# An antibody Fv against the hydrogenase assembly protein HypC

The Fv covered a surface of bacterial HypC where an acidic, partly hydrophobic helix lay beside a patch of β-strands and their neighbouring loops. Nothing was measured: all structures and outcomes here are computed predictions.

Target sequence: MCLAIPARILERKDDLAIVELEGVKRECSLQLLPEACAGDWVILHAGFAIERLDEESAMETLNLLSSVFEAETSKNES

Starting design: VH: EVQLVQSGAEVKKPGESLKISCKGSGYPFKVGRIGWVRQMPGKGLEWMGIIDVYIDDIRYSPSFQGQVTISADKSITTAYLQWSSLKASDTAMYYCARIEKKGYSLVLGLWGQGTLVTVSS VL: DIVMTQTPLSSPVTLGQPASISCRSSQSLLSSKGYDFLSWLQQRPGQPPRLLIYEASNRYSGVPDRFSGSGAGTDFTLKISRVEAEDVGVYYCMQTIQEPWTFGGGTKVEIK

Predicted structure:
Amino acid sequence: MCLAIPARILERKDDLAIVELEGVKRECSLQLLPEACAGDWVILHAGFAIERLDEESAMETLNLLSSVFEAETSKNES
Amino acid sequence: EVQLVQSGAEVKKPGESLKISCKGSGYPFKVGRIGWVRQMPGKGLEWMGIIDVYIDDIRYSPSFQGQVTISADKSITTAYLQWSSLKASDTAMYYCARIEKKGYSLVLGLWGQGTLVTVSS
Amino acid sequence: DIVMTQTPLSSPVTLGQPASISCRSSQSLLSSKGYDFLSWLQQRPGQPPRLLIYEASNRYSGVPDRFSGSGAGTDFTLKISRVEAEDVGVYYCMQTIQEPWTFGGGTKVEIK
């Protein structure tokens, strides 16, 4: 099951964007979210940006992602 | 209690250095942006520059490029504005503001109380 | 740079009467998304600026409905339907369509 991943748009060229999460840069498509621009927080799914987030939602999503990672790590260590 | 709290007023002499601070609380500082605005005595507002705290991207108005340094420390949710050598013409009120995305535009929705900097010999 | 010109420079008004402030930009503030990137700020005496209006006509959270914004492109207006004593101060328009971001020169609203 693929997690919805929050990321910050660094730059955009046409329908492609470079995004960043926790220092890691990735390319994604803006075909499903053509209004997105540099400086936006977005949700990534299957290589596409699908939703813009405000800063409060972005922080909540980052915190949720961190909690899921910690739970998976604890489960593997048991 | 969402707020930006700036450091206190400063009285300085020309040639001295200065670093003033802007501490954010009650909102997600580390994923946002902080701007700095100057207001000279009896004058209007001037945009100085912006820092994107998450990616550490700093951009200056051309009028202020090379004149000041903008920085932040996300671990203590604080942004800074710094001069290496103050001039009498730096006498002004300095505001920090949280830069938010509202709809499609960037806005200055939350402002600090201001820091008065006085530079005189 | 985009020049922002406000008129009038000063607007003395009688309590309870309307006030109208004009802002004109040297270039269109209309984004490719169809929204004007024009904000209105209020600065009461001795206080920091406060956001009133964004995208030309949207009131920011906590702003009374006596404040309204209108206009498009290069011509914008801030209206106060019934001026109250607490509305005394200087009002600025600001554009964020293009760096450097620029402000109008300000309009002082005062009670006569």

Binder residues carry the label VH or VL, and unlabelled residues belong to HypC. Numbering is sequential along each chain. The starting design served as the first lead, and each design was built on the current lead and compared with it.

## VH along the helix

The first design was VH P28V+R33Q. In CDR-H1, VH P28 rested against E55, E56 and M59 of the helix, while VH R33 sat near the like-charged R8. The pair likely made the Fv a looser binder than the current lead. No reliable pose emerged, so the substitutions could not be told apart, although losing the rigid proline may have outweighed any relief of charge repulsion.

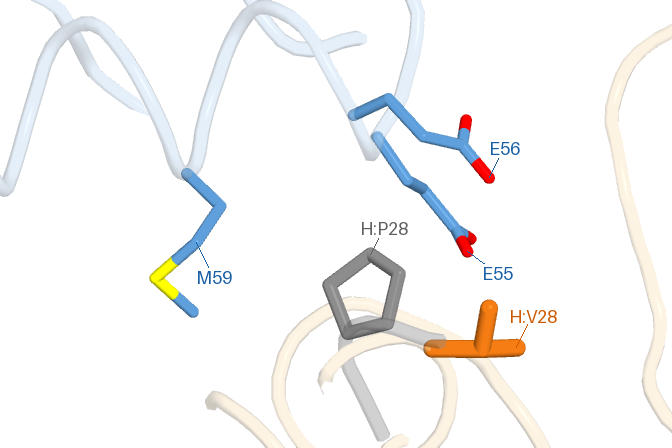
VH P28V, overlaid on the lead's pose near E55, E56 and M59, with the old side chain gray, the new one orange and target residues blue. Dashes in these pictures mark polar contacts in a single prediction; the text counts only contacts that most of the models share.

VH R33N+R98H replaced the same arginine near R8 and also VH R98, which formed salt bridges from CDR-H3 to E55 and E56. The pair was predicted to be detrimental to binding. The complex was not modelled with confidence, but a shorter, mostly neutral histidine would be a poor partner for two glutamates.

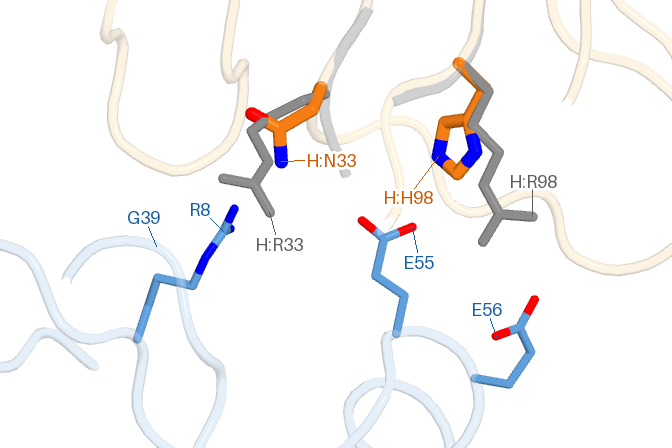
VH R33N+R98H, overlaid on the lead's pose with R8, G39, E55 and E56.

## CDR-H2 and the strands

VH I55T+G103R changed an isoleucine lying against L10 and a CDR-H3 glycine with a backbone hydrogen bond to R52. Against the current lead, the predicted outcome was a wash, and neither substitution was kept. VH T55 touched L10 and E20, and VH R103 retained the backbone bond, while VH Y104 lost its packing against R52. These small changes may have offset one another.

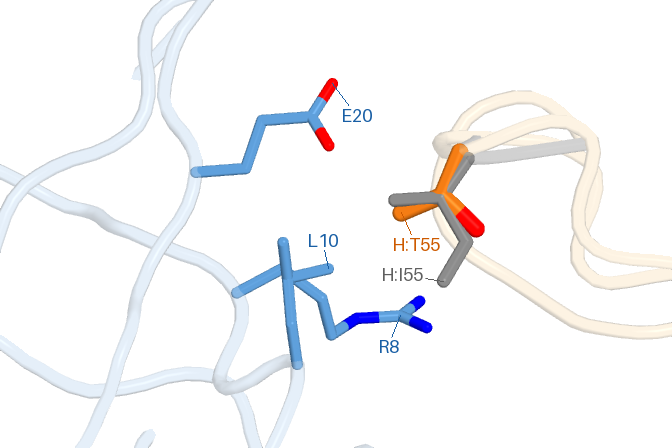
VH I55T beside R8, L10 and E20.

Next came VH Y54L+G109N. The tyrosine lay against R8 and W41 and hydrogen-bonded to the backbone of E22, whereas the CDR-H3 glycine had no consistent contact. The computed outcome was an improvement, and this design became the current lead.

VH L54 packed against R8 and E20, and VH N109 had no steady partner at this stage. The pose also shifted: VH G26 gained a backbone hydrogen bond to N63, VH R33 formed a salt bridge with E55, and VH E100 came against E55. In exchange, VH P28 left E55 and E56, and VH V31 lost its backbone bond to W41. The smaller leucine may have let the Fv settle differently, though neither substitution was tested alone.

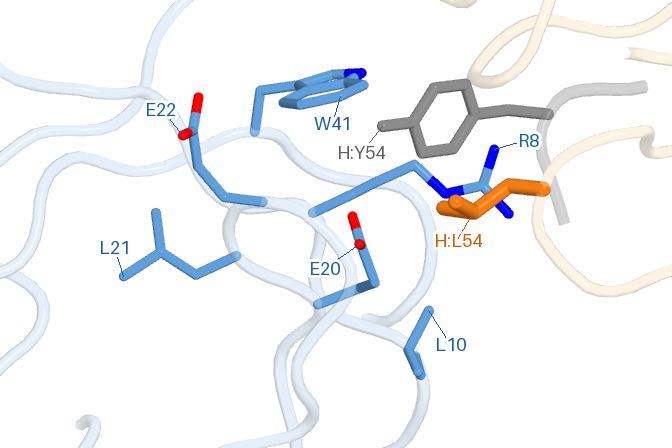
VH Y54L among R8, L10, E20, E22 and W41.

## Around the acidic start of the helix

VH G32W+R33D altered a glycine that grazed M59 and the arginine that now paired with E55 while staying close to R8. Relative to the current lead, it greatly weakened the predicted association and left the pose uncertain. Tryptophan may not have fitted the space of a glycine, and aspartate would have set a negative charge near E55.

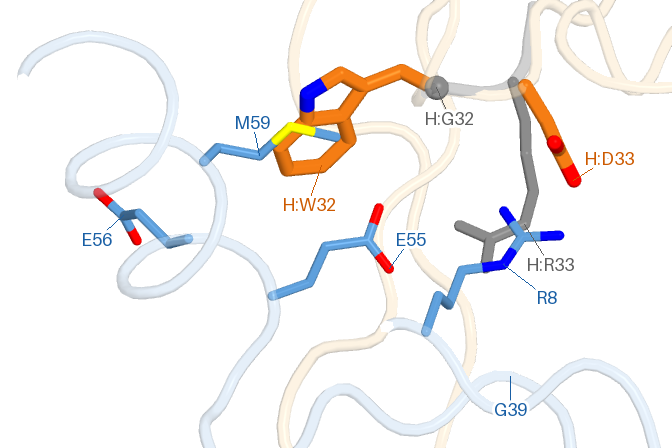
VH G32W+R33D, overlaid on the lead's pose near R8, E55, E56 and M59.

VH I99T + VL L30V involved two peripheral residues: VH I99 only brushed E55, and VL L30 in CDR-L1 had no regular target contact. This variant's predicted affinity rose above that of the current lead, and both substitutions were carried forward. The new side chains engaged HypC no more than the old ones, but VL Y60 in CDR-L2 gained a hydrogen bond to E56. The benefit was presumably indirect and could not be assigned to either substitution.

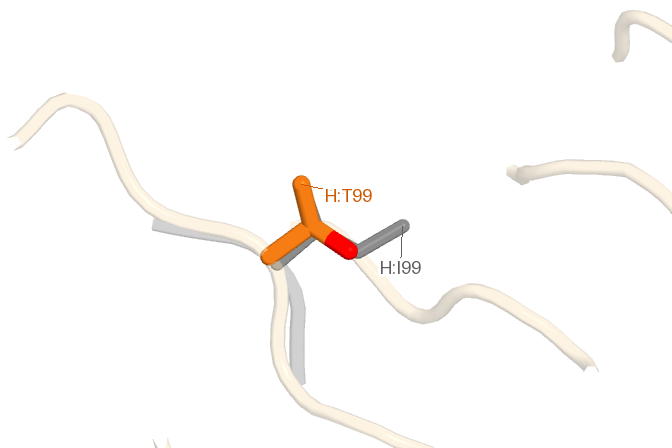
VH I99T, with no target residue near enough to be drawn.

VH K102Y replaced a CDR-H3 lysine that lay against D54 and made salt bridges with D54 and E56. It was predicted to make the Fv a far looser binder than the current lead. No dependable pose was found. Because this substitution stood alone, it suggested that the acidic patch needed a positive charge here, which tyrosine could not supply.

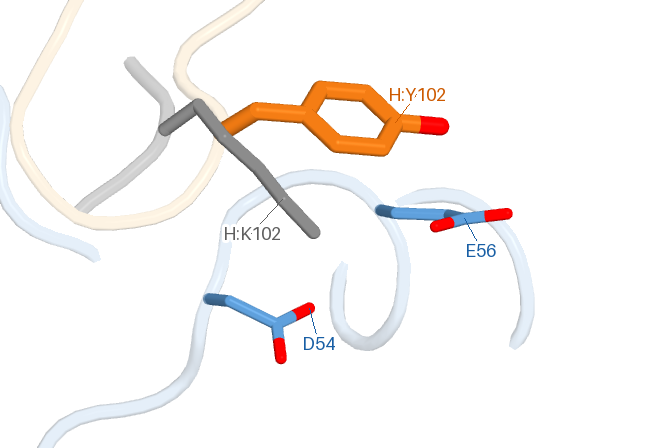
VH K102Y beside D54 and E56.

## CDR-H2 and CDR-L2

VH L54I exchanged the leucine against R8 and E20 for its isomer. This was predicted to be highly detrimental to binding. With no trustworthy pose, contacts could not explain so large an effect. Isoleucine branches closer to the backbone, so shape may have mattered more here than hydrophobicity alone.

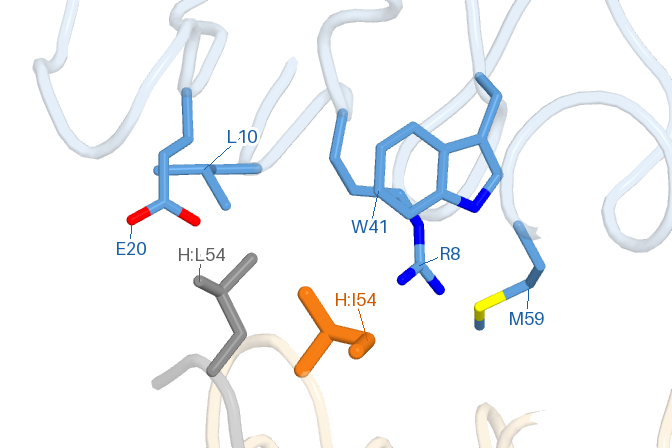
VH L54I with R8, L10, E20 and W41.

VH I55P + VL Y60T changed an isoleucine now in light contact with R8 and L10, and the tyrosine that packed against E56 and hydrogen-bonded to it. The modelled result against the current lead was a large loss, with the Fv's placement unresolved. Proline could have distorted CDR-H2, and threonine was probably too short to reach E56.

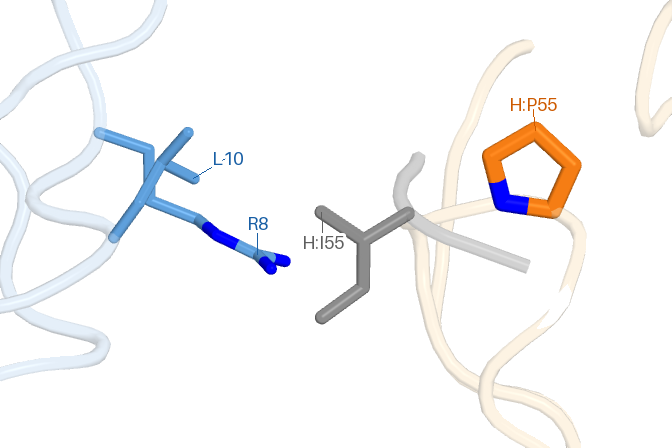
VH I55P, overlaid on the lead's pose near R8 and L10.

VL Y60E changed only that tyrosine partner of E56. The predicted outcome was a decline in binding. VL E60 made no lasting target contact, and VH K102 lost its salt bridge to D54. A carboxylate was probably unwelcome beside this acidic patch, and it could not replace the packing of the ring.

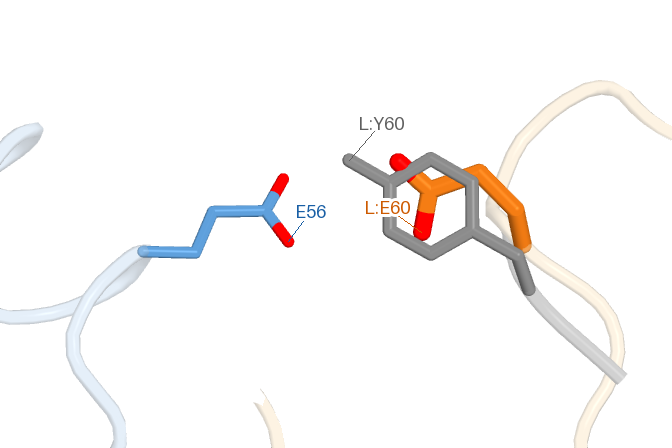
VL Y60E and the target's E56.

## CDR-H1, CDR-H2 and CDR-L1

VH Y27V+L54D replaced a tyrosine that skimmed M59 and N63, along with the leucine against R8 and E20. Compared with the current lead, the modelled association was much weaker, and no pose was well defined. Either the loss of the aromatic ring or a new negative charge near E20 could have contributed.

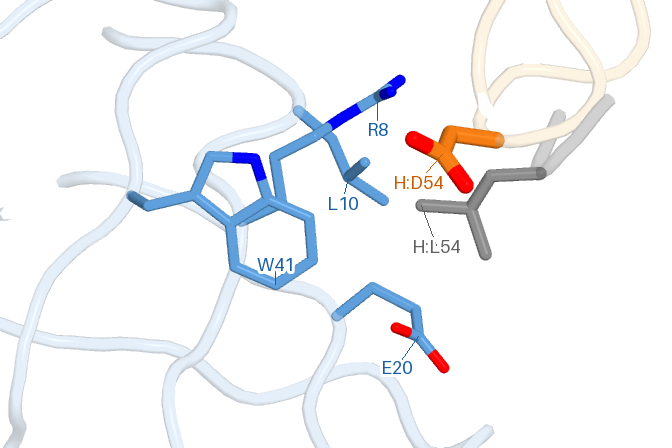
VH L54D, overlaid on the lead's pose with R8, L10, E20 and W41.

VL D36N neutralised a CDR-L1 aspartate that had no stable contact with HypC. Predicted affinity stayed about level with the current lead, which was retained. The asparagine found no steady partner either, so this charge seemed to matter little.

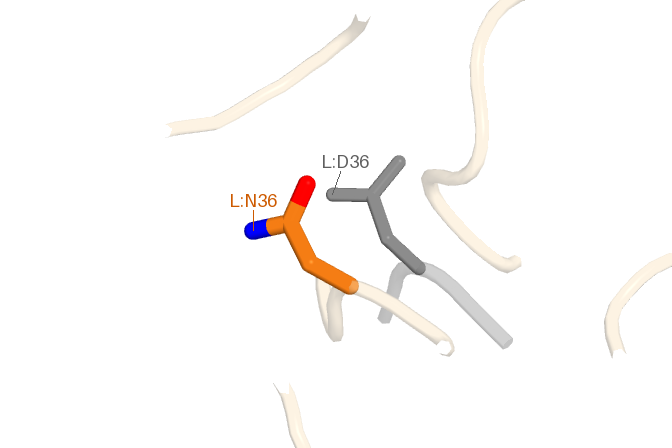
VL D36N, with no target residue within drawing range.

VH Y27E+P28L changed adjacent residues facing the helix. VH Y27 lightly touched M59 and N63, and VH P28 sat against M59, L62 and N63. By prediction, the pair made a far looser binder than the current lead, without a reliable pose. Both designs that removed this proline fared poorly, consistent with a role in shaping CDR-H1, but each carried a second substitution.

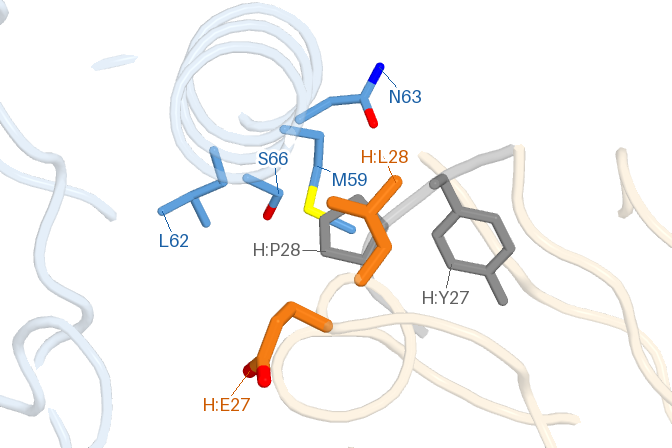
VH Y27E+P28L beside M59, L62, N63 and S66.

VH L54D was then made alone, again replacing the leucine against R8 and E20. It was predicted to be strongly detrimental, so it could impair the design without VH Y27V. The pose was too uncertain to read. Aspartate might have paired with R8, but lost nonpolar packing and repulsion from E20 plausibly counted for more.

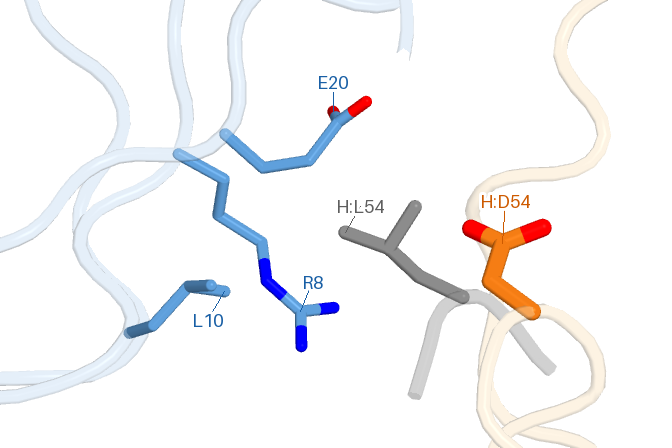
VH L54D, overlaid on the lead's pose near R8, L10 and E20.

## CDR-H3 against the helix

VH E100V replaced a glutamate that lay against the like-charged E55 and E56. Against the current lead, the predicted outcome was a large gain, and the substitution was kept. VH V100 packed against E55 and M59. VH Y27 and VH R98 also gained packing against M59, while VH V31 lost it. Valine probably helped both by removing repulsion and by offering the methionine a nonpolar neighbour.

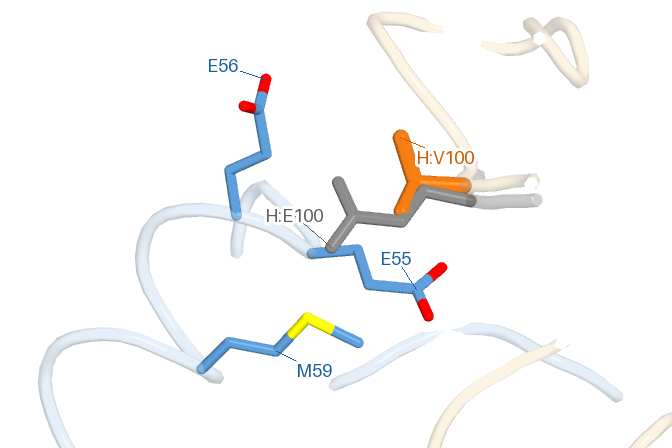
VH E100V beside E55, E56 and M59.

## The whole interface

The best design combined VH Y54L+I99T+E100V+G109N with VL L30V and was predicted to bind far better than the start. Its interface was modelled with confidence and included a hydrogen bond from VH N109 to E56.

Final design: VH: EVQLVQSGAEVKKPGESLKISCKGSGYPFKVGRIGWVRQMPGKGLEWMGIIDVLIDDIRYSPSFQGQVTISADKSITTAYLQWSSLKASDTAMYYCARTVKKGYSLVLNLWGQGTLVTVSS VL: DIVMTQTPLSSPVTLGQPASISCRSSQSLVSSKGYDFLSWLQQRPGQPPRLLIYEASNRYSGVPDRFSGSGAGTDFTLKISRVEAEDVGVYYCMQTIQEPWTFGGGTKVEIK

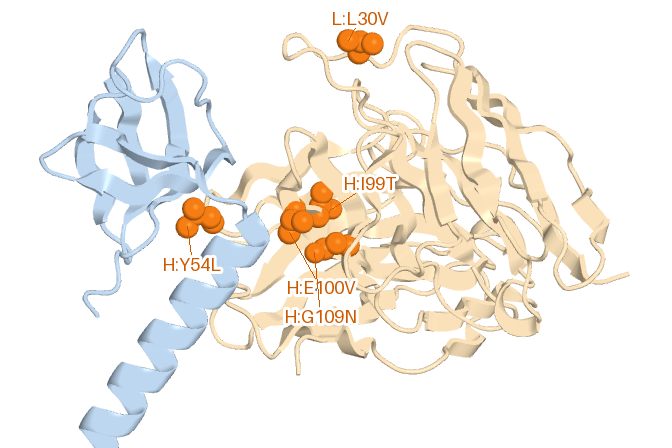
The final complex, with HypC pale blue, the Fv pale orange and side chains that differ from the start as orange spheres.

At the acidic patch of D54, E55 and E56, the predictions favored positive or hydrogen-bonding partners. Single substitutions supported VH K102 and VL Y60, while the case for VH R33, VH R98 and VH N109 rested on contacts and paired substitutions. Around M59 and L62 they favored nonpolar packing, most clearly from VH V100, alongside VH Y27 and VH P28.

On the strands, leucine was the preferred residue at VH position 54, lying against R8, L10 and E20. The modelled interface also included VH V31 against W41, salt bridges from VH D52 to R8 and VH K101 to D40, and VH Y104 against R52, although these binder residues were never varied.

The predictions argued against acidic side chains at VH 54, VH 100 and VL 60, against isoleucine at VH 54, and against trading the VH 102 lysine for tyrosine. Less directly, they also discouraged remodelling CDR-H1.